Mutational analysis of a minibinder against the flavin reductase RutF

The binder covered a patch of helices and loops on RutF, a DIM6/NTAB family NADH-FMN oxidoreductase from Actinomycetes, where leucines and a tryptophan lay among polar and charged side chains. All structures and binding effects were computed rather than measured, and may be mistaken.

Target sequence: MTTTAEPLPAPAADGGAAAPRRAALRRLATGVCVLTAAHRGAVHGTTVSAVSAVSRDPLLISVCLRTGSAFTRLATTAGCFTANLLTNRQALVADWFANPERPADEAQFALLDWHSDPVTGAPALDRTLATLSCRVTARHPAGDHDLLIAEVVDGRAGSGSPLLNLDGRLFAAETRELRERRGNRHDPARTGATALE

Starting binder sequence: MYKEAKITAKSNLEAKAKVMQEALKILKENGLSSDDYLLITKEFFEDGLLTKIIKEFYDEGEPEPAVTLVFNIKIIPN

Folding the sequences together gives this model.
Amino acid sequence: MTTTAEPLPAPAADGGAAAPRRAALRRLATGVCVLTAAHRGAVHGTTVSAVSAVSRDPLLISVCLRTGSAFTRLATTAGCFTANLLTNRQALVADWFANPERPADEAQFALLDWHSDPVTGAPALDRTLATLSCRVTARHPAGDHDLLIAEVVDGRAGSGSPLLNLDGRLFAAETRELRERRGNRHDPARTGATALE
Amino acid sequence: MYKEAKITAKSNLEAKAKVMQEALKILKENGLSSDDYLLITKEFFEDGLLTKIIKEFYDEGEPEPAVTLVFNIKIIPN
């Protein structure tokens, strides 16, 4: 019985008064990811913060990409991309792939440590928090962005703490596993990190 | 680690990209990983003097010539 939620009010139509809403939205903390793609000799990477888990079966994620960007065109033509989730030691990498004046193609990667993702053919950056090999399954227009849905067809969990984006700025996270609720015997590996429900 | 660097740029974003590229080259030449070091210059990360200089040259509507900057890059362990 999920049909009873009221729609939220439409945002104000005054395009010049978006500053309070944008400030509020920037409080949405995210991880930071570099998406990479390769197709027929072209290669490109770009920093994003809008990667979300969508489904467990099939295993799906979503990403939001500017419509018509070089990366969007390459990833949709290739039908696949690699998602490189960054650690708190990789802010330099995040800034590099966020700068539109960076070199093109292979030169983007020449000074970095990476290997080819055997699933996608795209560069997989070394020492990341995780690597996800993704196949694009759907594309939906969403304002000035496209929402891509992709199946995670392979993955590798790395180690370390995440790079965080908050207020459009990057932070090195310090993560501490929270204890499970009372009644557990201090075995967090058996109880997981979600004990604070 | 301190290294002198020189770049020529026509915009703030181009200058930031070239400074970053020089930092990555220095790390690679010294067998260091970008993961283990943070690039620390006020001009580079906080839109300091470099940003003001480039803005003054390019915001006057006369984008020529490109600005050449010489500065020191400090790279310290994360």

The first helix of the 78-residue binder lay across target Leu92, Trp96, Leu111 and Leu112, while the following loop reached target Arg89 and Arg127. Each step mutated the best binder so far, termed the baseline.

1. With phenylalanine in place of Asp35, the modelled complex appeared far less stable than the baseline. The aspartate had formed a salt bridge with target Arg127, which a phenyl ring cannot make, but no reliable pose emerged to establish the cause.

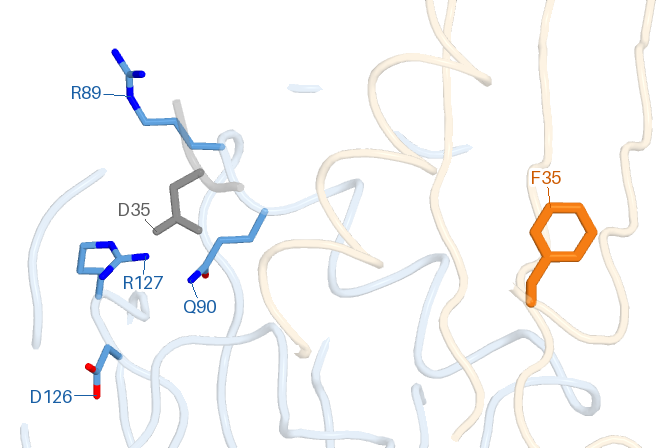
Phenylalanine (orange) in place of Asp35 (gray), overlaid on the baseline pose near target Gln90 and Arg127 (blue). Here and below, any dashes link polar atoms that lie close in one sampled model; some don't hold up in repeat predictions, and the text doesn't count them.

2. With phenylalanine in place of Leu24 and asparagine in place of Phe45, predicted binding strength seemed far lower. Leu24 had rested against target Leu92, Trp96, Leu111 and Leu112, whereas Phe45, in the second strand, had no lasting target contact. The variant could not be placed confidently, and neither mutation could be blamed alone.

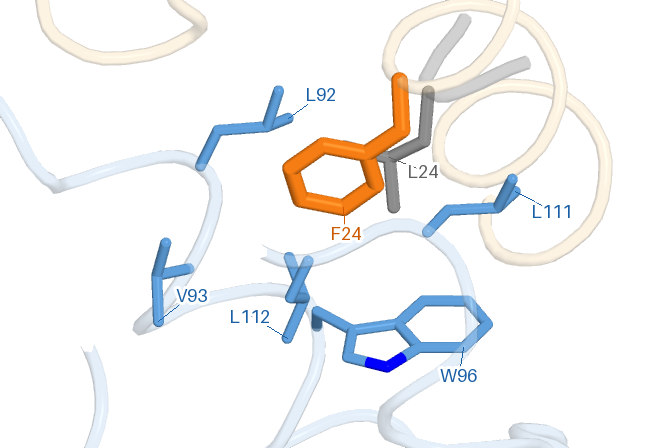
Phenylalanine in place of Leu24, beside target Leu92, Trp96 and Leu111.

3. Aspartate in place of Leu27 and tyrosine in place of Lys28 were predicted to leave the binder much less able to bind. In the first helix, Leu27 had grazed target Leu92, and Lys28 had hydrogen-bonded to the backbone of target Ala110. No dependable pose was found; losing that bond or adding charge near a hydrophobic surface may have contributed.

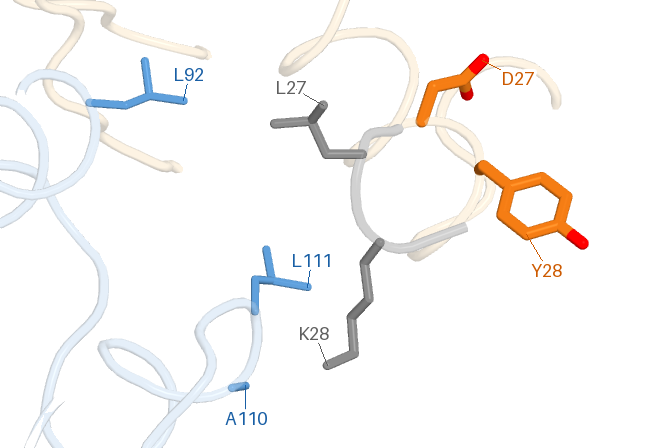
Aspartate and tyrosine in place of Leu27 and Lys28, overlaid on the baseline pose near target Leu92, Ala110 and Leu111.

4. Isoleucine in place of Ala17, with valine in place of Leu24, sharply lowered predicted affinity. Ala17 had touched target Glu101, and Leu24 the hydrophobic patch. The new geometry was uncertain, but both replacements branch at the beta carbon and might have destabilized the helix.

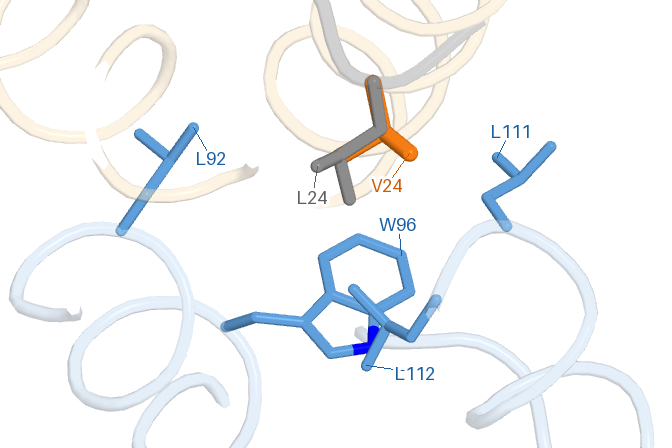
Valine in place of Leu24, overlaid on the baseline pose near target Leu92, Trp96 and Leu112.

5. Leucine in place of Met20 and lysine in place of Ser34 were evaluated next, giving a much looser binder in the prediction. Met20 had lain against target Asp95 and Trp96, while loop residue Ser34 had brushed target Arg89. Repulsion between lysine and that arginine was plausible, although no trustworthy pose supported it.

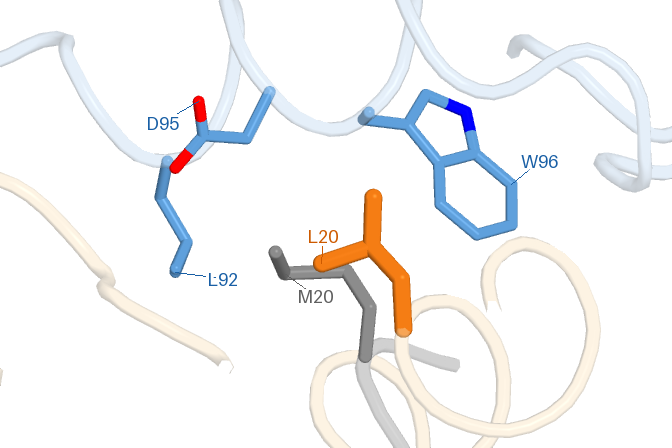
Leucine in place of Met20, overlaid on the baseline pose near target Asp95 and Trp96.

6. With threonine in place of Met20 and isoleucine in place of Gln21, computed affinity held roughly steady. Both helix positions still touched target Trp96; Thr20 exchanged target Asp95 for Leu92, and Ile21 also reached target Pro103 and Leu111. Packing lost at binder Leu24 and Lys28 may have offset these additions, and the baseline was kept.

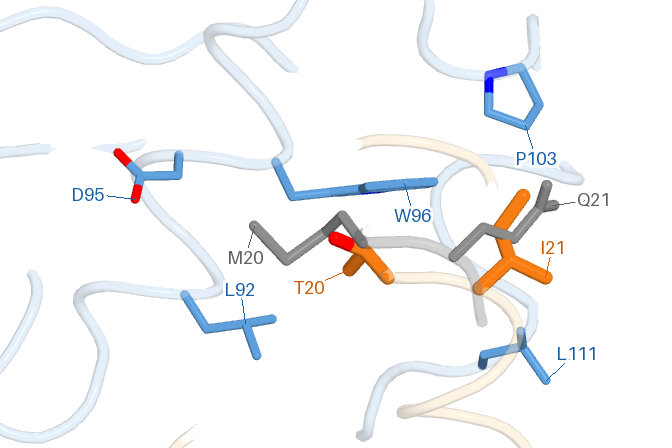
Threonine and isoleucine in place of Met20 and Gln21, near target Leu92, Trp96 and Pro103.

7. Carrying threonine in place of Lys16 and lysine in place of Met20, the modelled complex appeared far less stable. Lys16 had only skimmed target Asn99, whereas Met20 had lain against target Trp96. A charge may have been unwelcome beside that ring, though the variant lacked a credible pose.

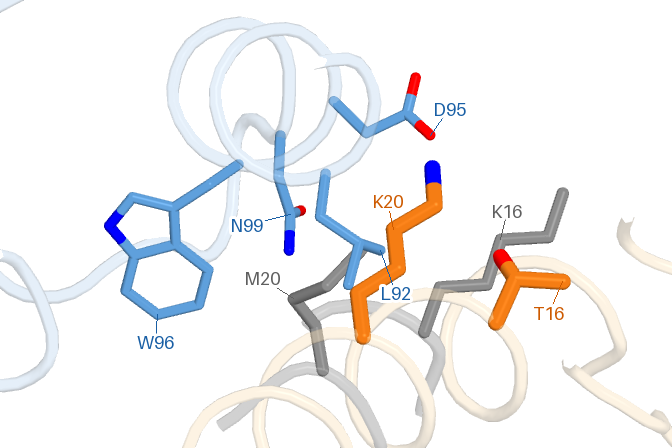
Threonine and lysine in place of Lys16 and Met20, near target Asp95, Trp96 and Asn99.

8. With tryptophan in place of Asp35 and glutamine in place of Asn78, predicted binding strength seemed about level with the baseline, which was retained. Trp35 traded the salt bridge for packing against target Gln90, Val93 and Arg127, while terminal Gln78 made no persistent contact. The pose shifted, and new bonds from binder Asp36 and Glu60 to target Arg89 perhaps compensated.

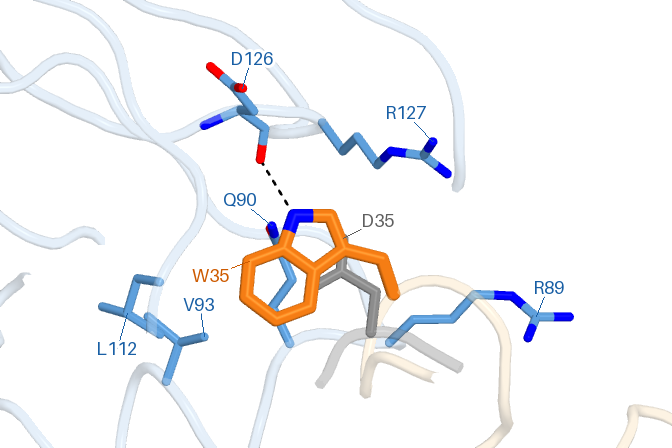
Tryptophan in place of Asp35, near target Gln90, Val93 and Arg127.

9. Threonine in place of Leu13 was expected to leave the binder about as able to bind, and was not adopted. This helix position kept its backbone hydrogen bond to target Asn99 and its contact with target Pro100, and also reached target Glu101. Side-chain identity apparently mattered little here.

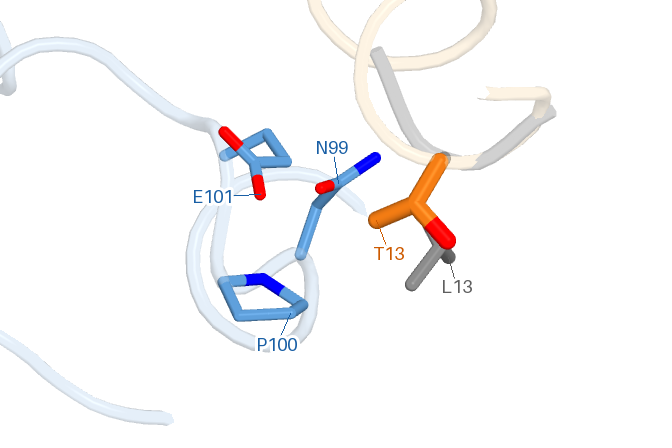
Threonine in place of Leu13, near target Asn99, Pro100 and Glu101.

10. Asparagine in place of Asp35 greatly raised predicted affinity and entered the baseline. The neutral amide hydrogen-bonded to target Gln90 while resting against target Arg127. Binder Asp36 took over the salt bridge and gained a backbone hydrogen bond to target Arg89. Unlike aspartate, asparagine can donate side-chain hydrogen bonds, and the reorganized network evidently outweighed packing lost at binder Leu24 and Lys28.

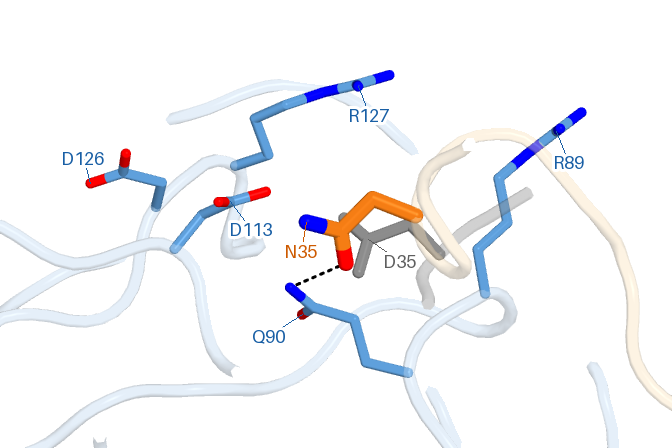
Asparagine in place of Asp35, near target Arg89, Gln90 and Arg127.

11. Isoleucine in place of Thr8 and glycine in place of Ala9 were evaluated together, and the binder was predicted to be tighter. Both were carried forward. Neither first-strand position steadily touched the target before or after, and although binder Glu14 regained contact with target Glu101, the contacts did not clearly explain the gain.

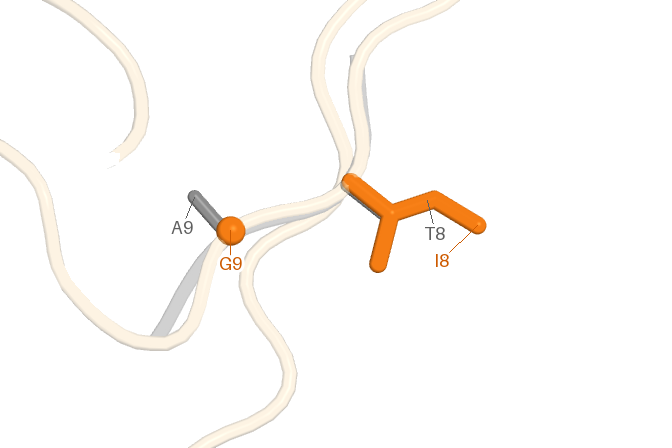
Isoleucine and glycine in place of Thr8 and Ala9, with no target residue near enough to draw.

12. With phenylalanine in place of Leu24 and methionine in place of Lys55, computed affinity improved, and both joined the baseline. Phe24 kept target Leu92, Leu111 and Leu112 and added Val93 and Trp96, while Met55 newly reached target Leu92 from the third strand. Together they probably covered the hydrophobic patch more fully. Phe24 had fared badly in step 2, suggesting that the accompanying mutation or the background mattered.

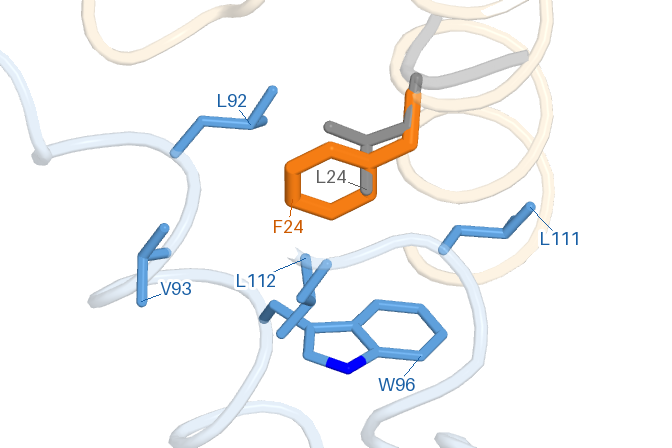
Phenylalanine in place of Leu24, among target Leu92, Val93, Trp96, Leu111 and Leu112.

13. Carrying glutamine in place of Leu13, the modelled complex appeared about as stable as the baseline, which stood. Gln13 kept the backbone bond and added another hydrogen bond to target Asn99 but lost contact with target Pro100, seemingly an even exchange.

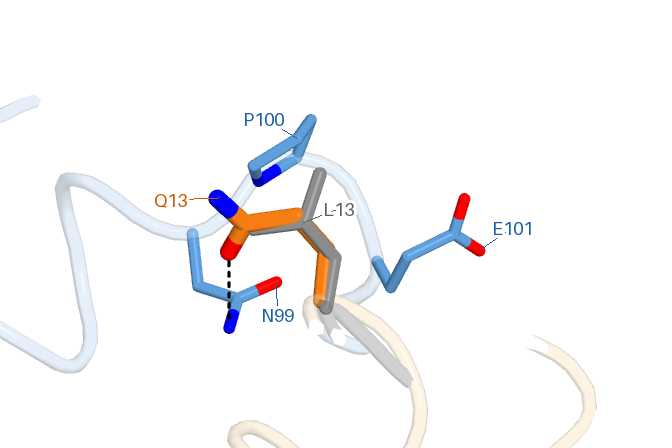
Glutamine in place of Leu13, near target Asn99 and Pro100.

14. With threonine in place of Ala17 and tryptophan in place of Tyr37, predicted binding strength seemed lower, and neither was kept. Thr17 gained a hydrogen bond to target Asn99, and loop residue Trp37 bonded backbone to backbone with target Arg89. However, binder Leu13 and Asn35 lost their respective bonds to target Asn99 and Gln90, which may have cost more.

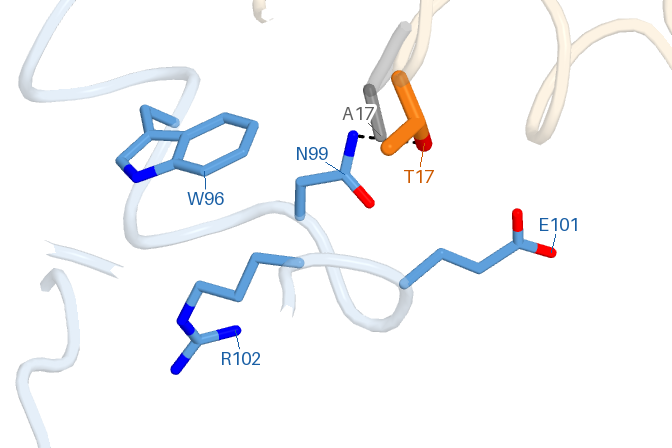
Threonine in place of Ala17, near target Asn99 and Glu101.

15. With phenylalanine in place of Leu13 and lysine in place of Leu38, computed affinity held about steady, leaving the baseline unchanged. Phe13 reproduced the leucine's contacts. In the second strand, Lys38 exchanged packing against target Asn88 for a salt bridge with target Glu174, possibly offset by binder Glu60 approaching that same negative charge.

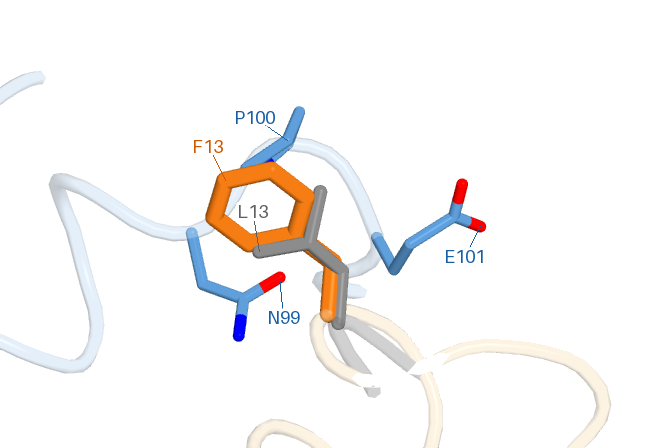
Phenylalanine in place of Leu13, near target Asn99 and Pro100.

The best design came from step 12. It carried Ile8, Gly9, Phe24, Asn35 and Met55, and was predicted to bind far better than the starting binder, with a confidently modelled interface.

Final binder sequence: MYKEAKIIGKSNLEAKAKVMQEAFKILKENGLSSNDYLLITKEFFEDGLLTKIIMEFYDEGEPEPAVTLVFNIKIIPN

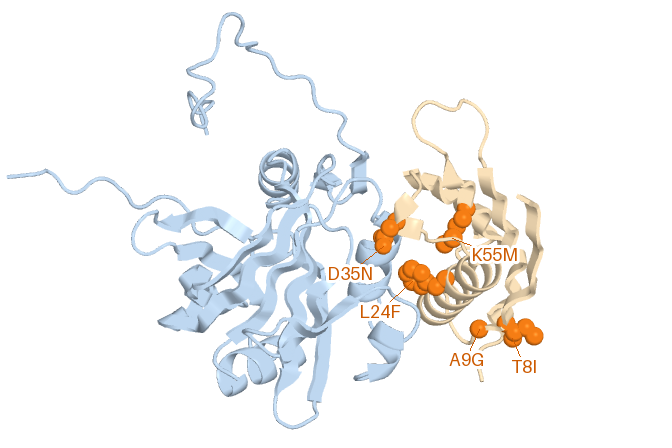
The final complex, with the target pale blue, the binder pale orange and the mutated side chains as orange spheres.

The predictions favored a hydrophobic centre, with binder Met20, Phe24 and Met55 covering the patch around target Leu92 and Trp96. Beside it they favored a polar loop, with a neutral amide at binder position 35 for target Gln90, the clearest single gain, and acidic Asp36 and Glu60 facing target Arg127 and Arg89. Binder position 13 bonded through the backbone and tolerated varied side chains, while the best design kept a small alanine at 17. The predictions disfavored phenylalanine at binder position 35 and, on the evidence of paired mutations only, leucine or lysine at 20, aspartate at 27, and beta-branched residues at 17 or 24.